Designing a minibinder against a Sphingomonadales (2Fe-2S)-binding protein

The starting design is a 77-residue minibinder that lays two helices against its target, a (2Fe-2S)-binding protein from Sphingomonadales (possibly just one domain of it). All structures and binding outcomes here come from computation, not measurement.

Target: MTHQSTIESFVAERRLRPICDACVGDYLGLRPEQVAAAANRMARQHALRRFEGRCSGCCTTRIVVEAPLP

Starting design: NHSASSAAYRRRYARLREELEDLNDIIHILFRLMRAAKRSGDSRAARRIKRIMRRYFREERALTREITEVYRAIHAA

Co-folded model of the target and the binder:
Amino acid sequence: MTHQSTIESFVAERRLRPICDACVGDYLGLRPEQVAAAANRMARQHALRRFEGRCSGCCTTRIVVEAPLP
Amino acid sequence: NHSASSAAYRRRYARLREELEDLNDIIHILFRLMRAAKRSGDSRAARRIKRIMRRYFREERALTREITEVYRAIHAA
């Protein structure tokens, strides 16, 4: 579960900047599958939003995550 | 907020959002460079790039905090 809290902290620090699983994984040293599993769990818990949009890392349209504004 | 004060906050908001987009342009390039370093097996370069990205993420965090505060000031009743 340390992966989930690490991902959550990173995404929360980048409010307003949606980012895809691959770019999160690239930065944190995690596989995209590990990021996807954690992000899906967090979205079900409403800890972050998960939607199709432009990734702030690779600038391609794909499934991204973003922490909600406070 | 007075009308003139609200206009000043709106101009500041627009300026800060522009700075954030400029900063993200830099961060995007760093993601590309980090990916390229990893593809070539150059883990030292990848770690160096990540360290640089961390500094820019700190600036990004400060900007988004300020943007949020200005946004709240504009929309305060």

The binder's first helix runs from the target's Leu16 and Arg17, past its Ser56 to Cys59 stretch, to its helical Asp26 and Tyr27. The second returns from that tyrosine, past target Phe10, to the loop spanning Glu13 to Arg17. Each variant is built on, and compared with, the working design, the best one so far.

Q: What does A7R + I27V + R61Q + T64A do? On the second helix, Arg61 forms a salt bridge with target Glu13 and Thr64 rests on target Leu16. On the first, Ile27 grazes target Arg14 and Ala7 has no lasting contact.

A: Predicted affinity rises, and all four substitutions are kept. Gln61 and Ala64 still touch the same partners, while Arg7 and Val27 touch none. Target Arg17 trades its salt bridge with binder Glu21 for one with Glu60, and no longer sits near the binder's own Arg17. That may relieve repulsion, but no single substitution can be credited.

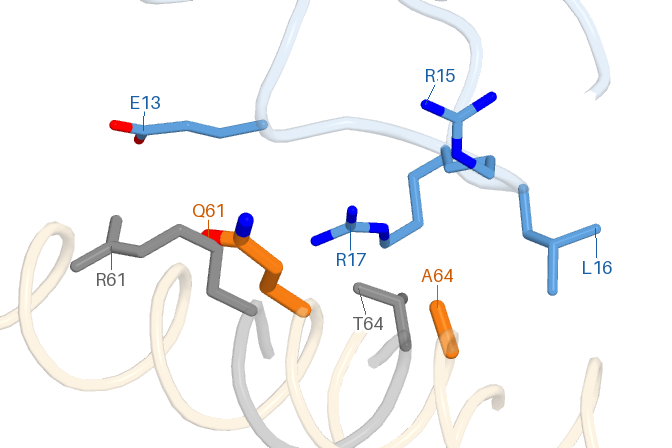
R61Q and T64A beside target Glu13, Arg15, Leu16 and Arg17, with old side chains gray, new ones orange and target residues blue. Here and below, any dashes link polar atoms that lie close in one sampled model; the description keeps to bonds found in a majority of the models.

Q: Asn24, on the first helix, lies against target Ser56 and hydrogen-bonds to its backbone. How does N24I fare?

A: Predicted affinity rises, so Ile24 joins the working design. It stays against Ser56 without the hydrogen bond, and binder His28 loses its bond to target Gly57. A compact nonpolar group probably suits this spot because it costs less to bury than an amide.

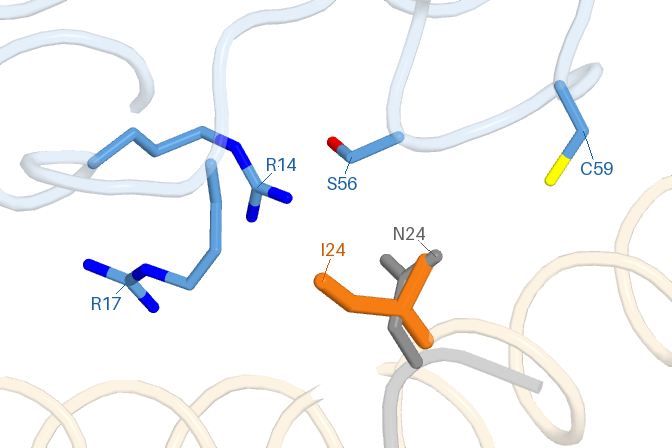
N24I with target Arg14, Arg17, Ser56 and Cys59.

Q: Thr68, on the second helix, has no persistent target contact. What follows from T68I?

A: The substitution is adopted, as predicted affinity rises. Ile68 reaches target Arg15, Leu69 and Pro70, so the larger, greasier side chain seems to extend the interface.

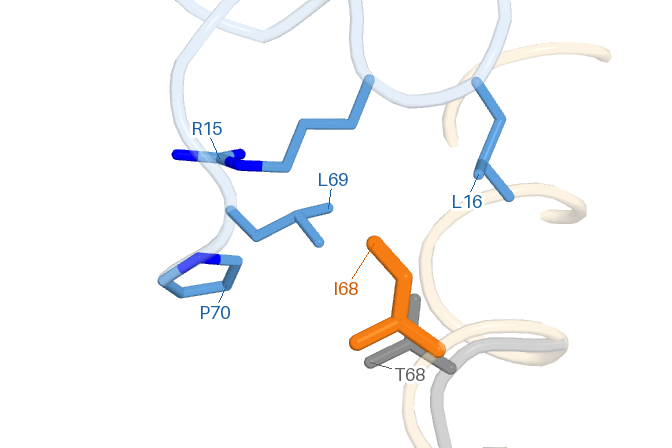
T68I with target Arg15, Leu16, Leu69 and Pro70.

Q: Asp25, on the first helix, stays clear of the target. What about D25S?

A: Predicted affinity holds about level, and the working design keeps Asp25. Ser25 makes no contact either, though binder His28 regains its bond to the backbone of target Gly57.

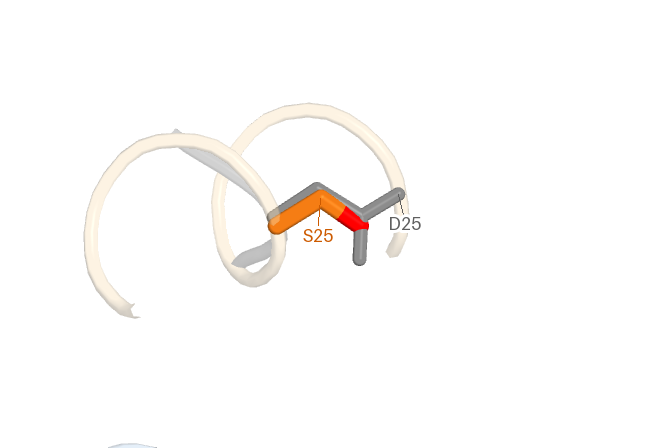
D25S, with no target residue near enough to draw.

Q: What comes of L20T + H28Y + K50G + E60N? Leu20 leans on target Arg17, and Glu60 forms salt bridges with target Arg14 and Arg17. His28 and Lys50 hydrogen-bond to the backbones of target Cys58 and Tyr27, respectively.

A: Predicted affinity falls sharply, and no reliable binding arrangement emerges. Lost charge pairing could contribute, as could a helix loosened by glycine, but the effects cannot be separated.

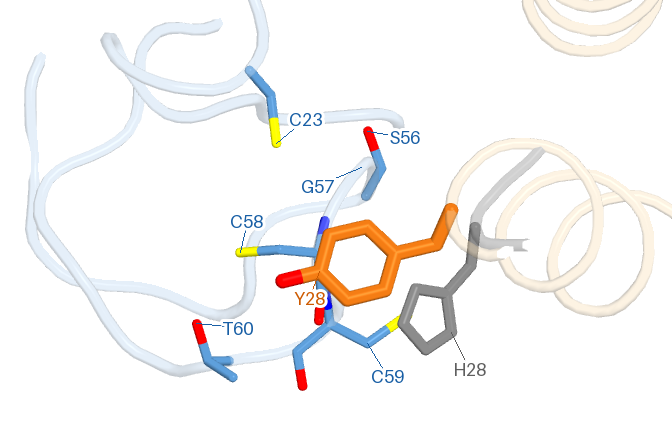
H28Y, overlaid on the working design's pose, with target Cys23 and Ser56 through Thr60.

Q: Arg35, on the first helix, forms a salt bridge with target Asp26. What does R35E do?

A: It brings a steep fall in predicted affinity, leaving the binder's placement uncertain. The likely cause is that two negative charges now face each other where opposite ones had paired.

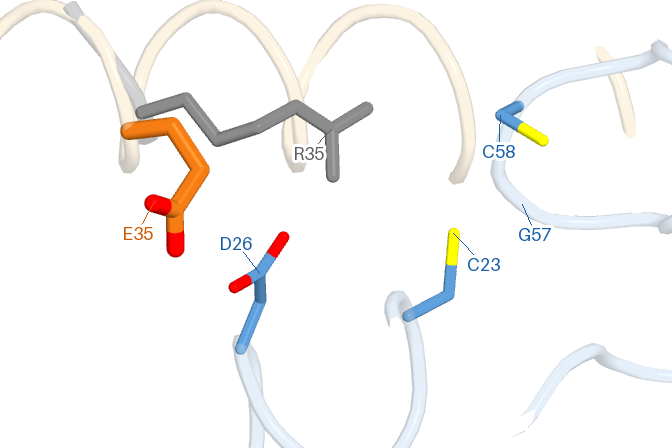
R35E, overlaid on the working design's pose, with target Cys23, Asp26, Gly57 and Cys58.

Q: How about E21R + R35Q + K38R + E60D? Arg35 and Lys38 hold target Asp26 by its side chain and backbone, Glu60 pairs with target Arg14 and Arg17, and Glu21 has no regular partner.

A: Predicted affinity falls a long way. Arg21 and Gln35 make no contact, and Arg38 only brushes Asp26. Asp60 touches Arg17 but forms neither salt bridge, perhaps being too short. A new bridge from binder Lys50 to Asp26 apparently cannot offset these combined losses.

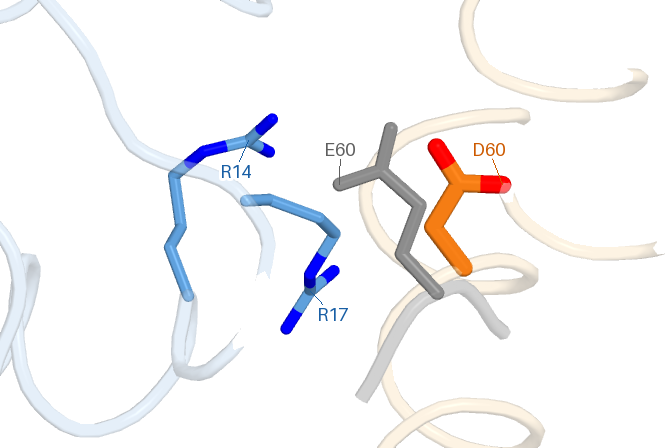
E60D with target Arg14 and Arg17.

Q: What happens with L20I + E60K + A64I + I67L? Leu20 and Glu60 meet target Arg17, with Glu60 also bridging to Arg14. Ala64 skims target Arg15 through Arg17, and Ile67 rests on target Leu16.

A: Predicted affinity falls heavily, with no dependable model of the complex. A lysine facing two arginines is a plausible culprit, though the other substitutions may also disturb the fit.

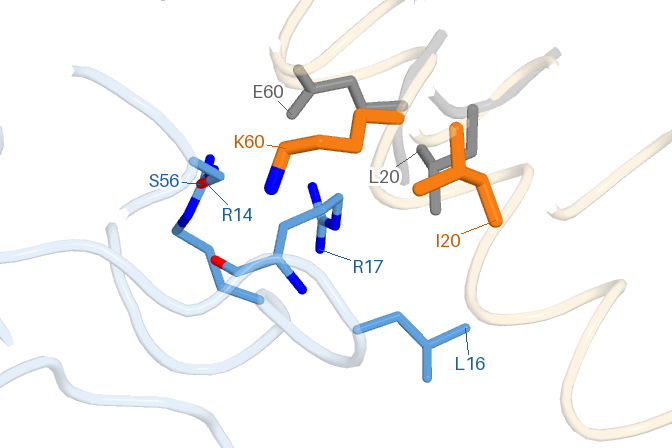
E60K and L20I, overlaid on the working design's pose, with target Arg14, Leu16, Arg17 and Ser56.

Q: Phe31, on the first helix, nestles against target Cys23, Tyr27 and Gly57. What is the effect of F31I?

A: A large fall in predicted affinity results. Ile31 reaches only Gly57, and binder Lys50 loses its hold on target Tyr27. A short, branched side chain seems unable to span the patch that the flat ring covers.

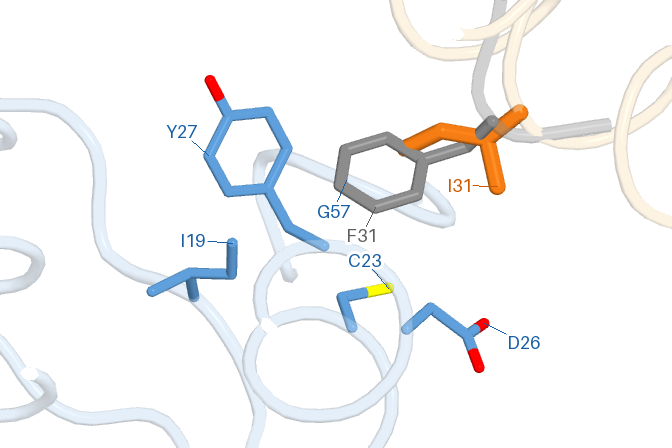
F31I with target Ile19, Cys23, Asp26, Tyr27 and Gly57.

Q: Ile24 lies on target Ser56, and Phe57, on the second helix, lies against target Phe10 and Tyr27. How does I24T + F57Y fare?

A: Predicted affinity falls steeply, and the model cannot place the binder with confidence. Both substitutions bring a hydroxyl to a nonpolar contact, which may be costly, but their shares are unknown.

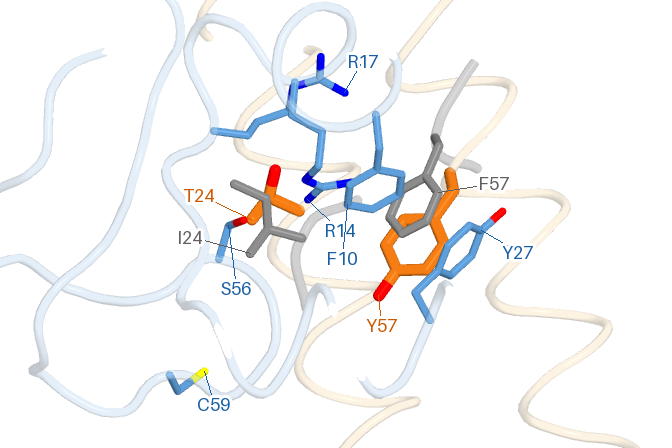
F57Y and I24T with target Phe10, Arg14, Arg17, Tyr27, Ser56 and Cys59.

Q: Ala77, the binder's C-terminal residue, sits away from the target. What does A77Q do?

A: Predicted affinity is essentially unchanged, and the substitution is not kept. Gln77 finds no partner. A salt bridge between binder Arg65 and target Glu13 disappears without evident cost.

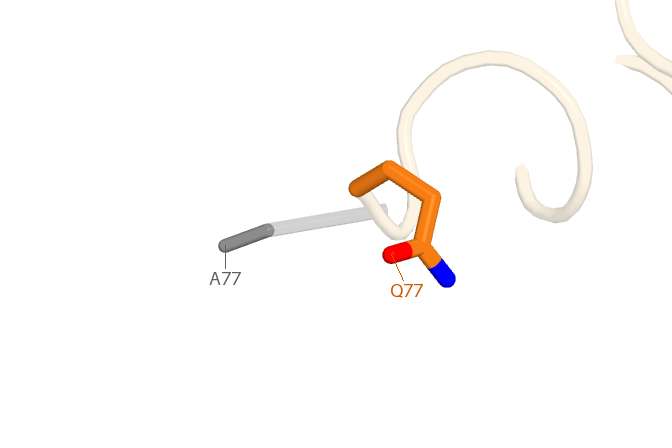
A77Q, with no target residue in drawing range.

Q: Phe31 and Phe57 both meet target Tyr27, the former also touching Cys23 and Gly57, the latter Phe10. What follows from F31N + F57V?

A: Predicted affinity falls sharply. Neither smaller side chain keeps a contact, and the binder shifts, losing backbone hydrogen bonds to target Asp26 and Tyr27. Binder Glu21 and Asp25 now pair with target Arg54, seemingly a poor trade for the aromatic packing.

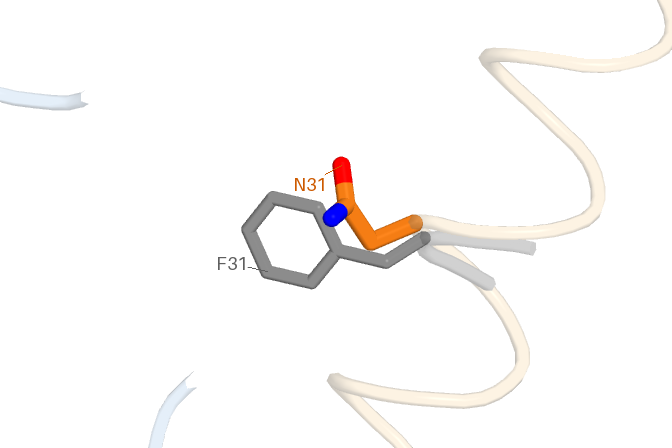
F31N, with the old binder overlaid on the new pose and no target residue near enough to draw.

Q: What about I24Y, at the position resting on target Ser56?

A: The predicted affinity falls by a wide margin. Yet Tyr24 keeps Ser56, adds target Arg17 and hydrogen-bonds to the backbone of target Leu16, while binder Arg65 loses its bridge to target Glu13. These contacts do not explain so large a fall; the ring may be too bulky.

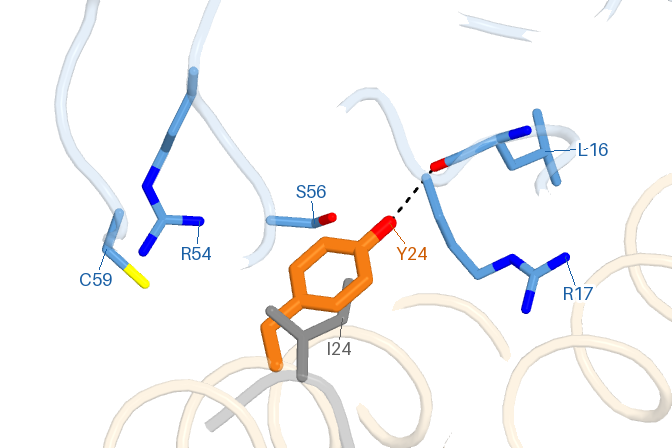
I24Y with target Leu16, Arg17, Arg54, Ser56 and Cys59.

Q: Glu60, on the second helix, pairs with target Arg14 and Arg17. What does E60Y do?

A: Predicted affinity falls drastically, and no trustworthy pose is found. Aromatic rings can stack with arginine, but here that appears to be no replacement for a negative charge.

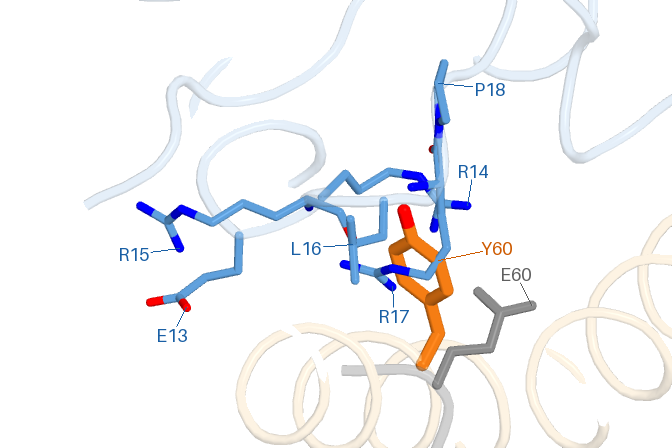
E60Y, overlaid on the working design's pose, with target Glu13 through Pro18.

Q: What comes of I24Y + F31L + R35K + E60S? Ile24 touches target Ser56, and Phe31 covers target Cys23, Tyr27 and Gly57. Arg35 pairs with target Asp26, and Glu60 with target Arg14 and Arg17.

A: There is a large fall in predicted affinity, with the docking left unresolved. I24Y does serious harm alone, and Ser60 cannot form salt bridges, so little can be inferred about Leu31 or Lys35.

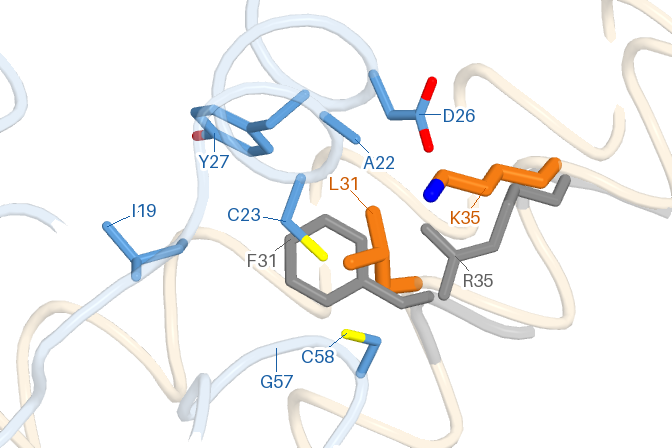
F31L and R35K, overlaid on the working design's pose, with target Ile19, Ala22, Cys23, Asp26, Tyr27, Gly57 and Cys58.

Q: How does E60I fare, replacing the glutamate that meets target Arg14 and Arg17?

A: Predicted affinity falls far, and the binder has no convincing placement. Isoleucine presumably leaves both arginines without their countercharge.

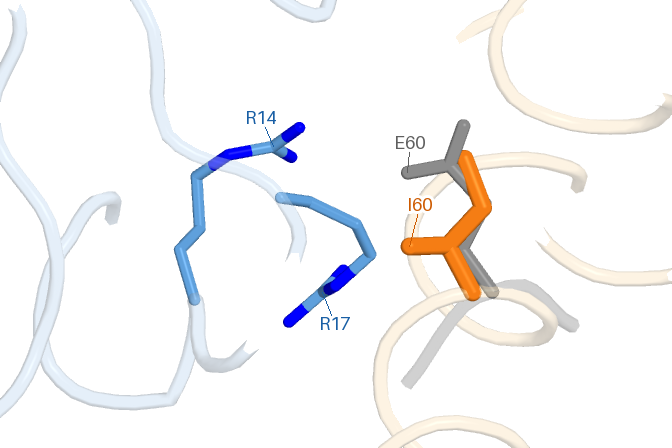
E60I, overlaid on the working design's pose, with target Arg14 and Arg17.

Q: And E60L, facing the same two target arginines?

A: Again predicted affinity falls steeply, without a reliable pose. Leucine suits helices better than isoleucine does, so the missing carboxylate is a likelier cause than branching.

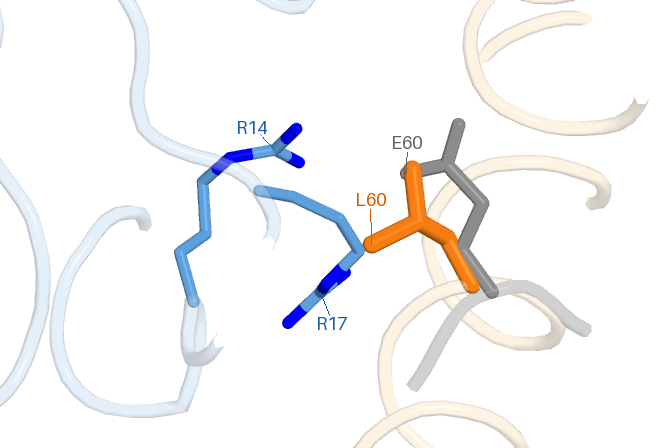
E60L, overlaid on the working design's pose, with target Arg14 and Arg17.

Q: On the second helix, Met53 and Phe57 both press on target Tyr27, and Phe57 also meets target Phe10. What does M53W + F57Y do?

A: Predicted affinity falls, though less severely. Both new rings touch Tyr27, and Tyr57 hydrogen-bonds to target Arg14 but leaves Phe10. Binder Phe31 loses target Cys23 and Gly57, suggesting that the added bulk unsettles the aromatic cluster.

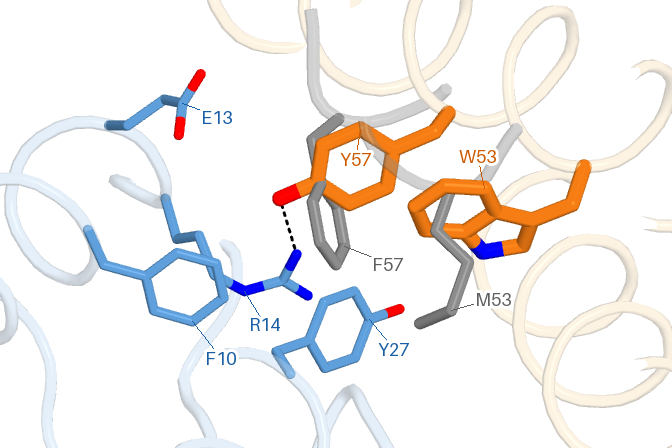
F57Y and M53W with target Phe10, Glu13, Arg14 and Tyr27.

Q: On the first helix, Met34 rests on target Asp26, while Asp25 has no contact. What follows from D25S + M34L?

A: Predicted affinity rises, and both substitutions are kept. Leu34 only lightly touches target Asp26 and Tyr27, Ser25 touches nothing, and binder Gln61 packs less against target Glu13. Since D25S alone made little difference, M34L or the combination is probably responsible. The contacts offer no clear reason, though leucine's lower flexibility might help.

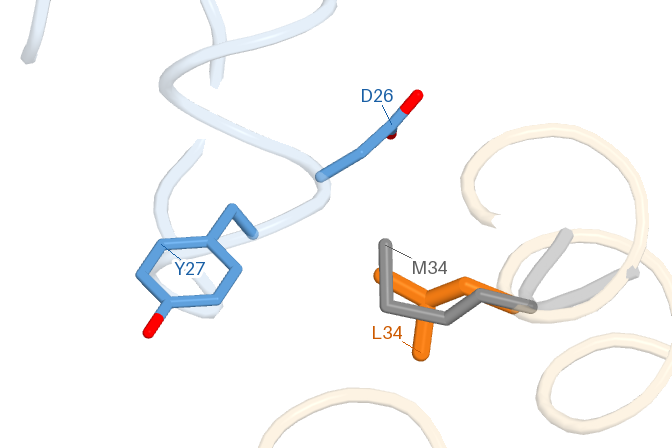
M34L with target Asp26 and Tyr27.

This variant is the best overall. It carries A7R + N24I + D25S + I27V + M34L + R61Q + T64A + T68I, with a confidently modelled interface and a predicted affinity far above the start.

Final design: NHSASSRAYRRRYARLREELEDLISIVHILFRLLRAAKRSGDSRAARRIKRIMRRYFREEQALAREIIEVYRAIHAA

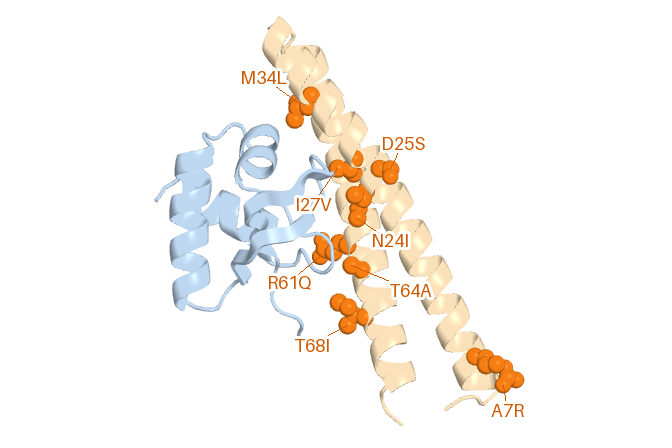
The whole final complex, with the target pale blue, the binder pale orange and side chains that differ from the start as orange spheres.

Against this target, the predictions favor a nonpolar cluster around its Tyr27, built from binder Phe31, Met53 and Phe57, with charge pairs on either side. Binder Glu60 supplies a long acidic side chain for target Arg14 and Arg17, and Arg35 a positive one for target Asp26. Binder Lys38 and Lys50 add backbone hydrogen bonds, although neither was changed alone. Isoleucine is favored at binder position 24, against target Ser56, and at 68, beside target Arg15. Leucine appears to suit position 34, while 25 and 77 seem tolerant.

The predictions argue against removing the charge at binder position 60, reversing it at 35, shrinking the ring at 31 or placing tyrosine at 24. Every variant replacing Phe57 also has lower predicted affinity, though always alongside another substitution. Here, the models reward well-fitted nonpolar side chains and complementary charges more consistently than extra hydrogen bonds.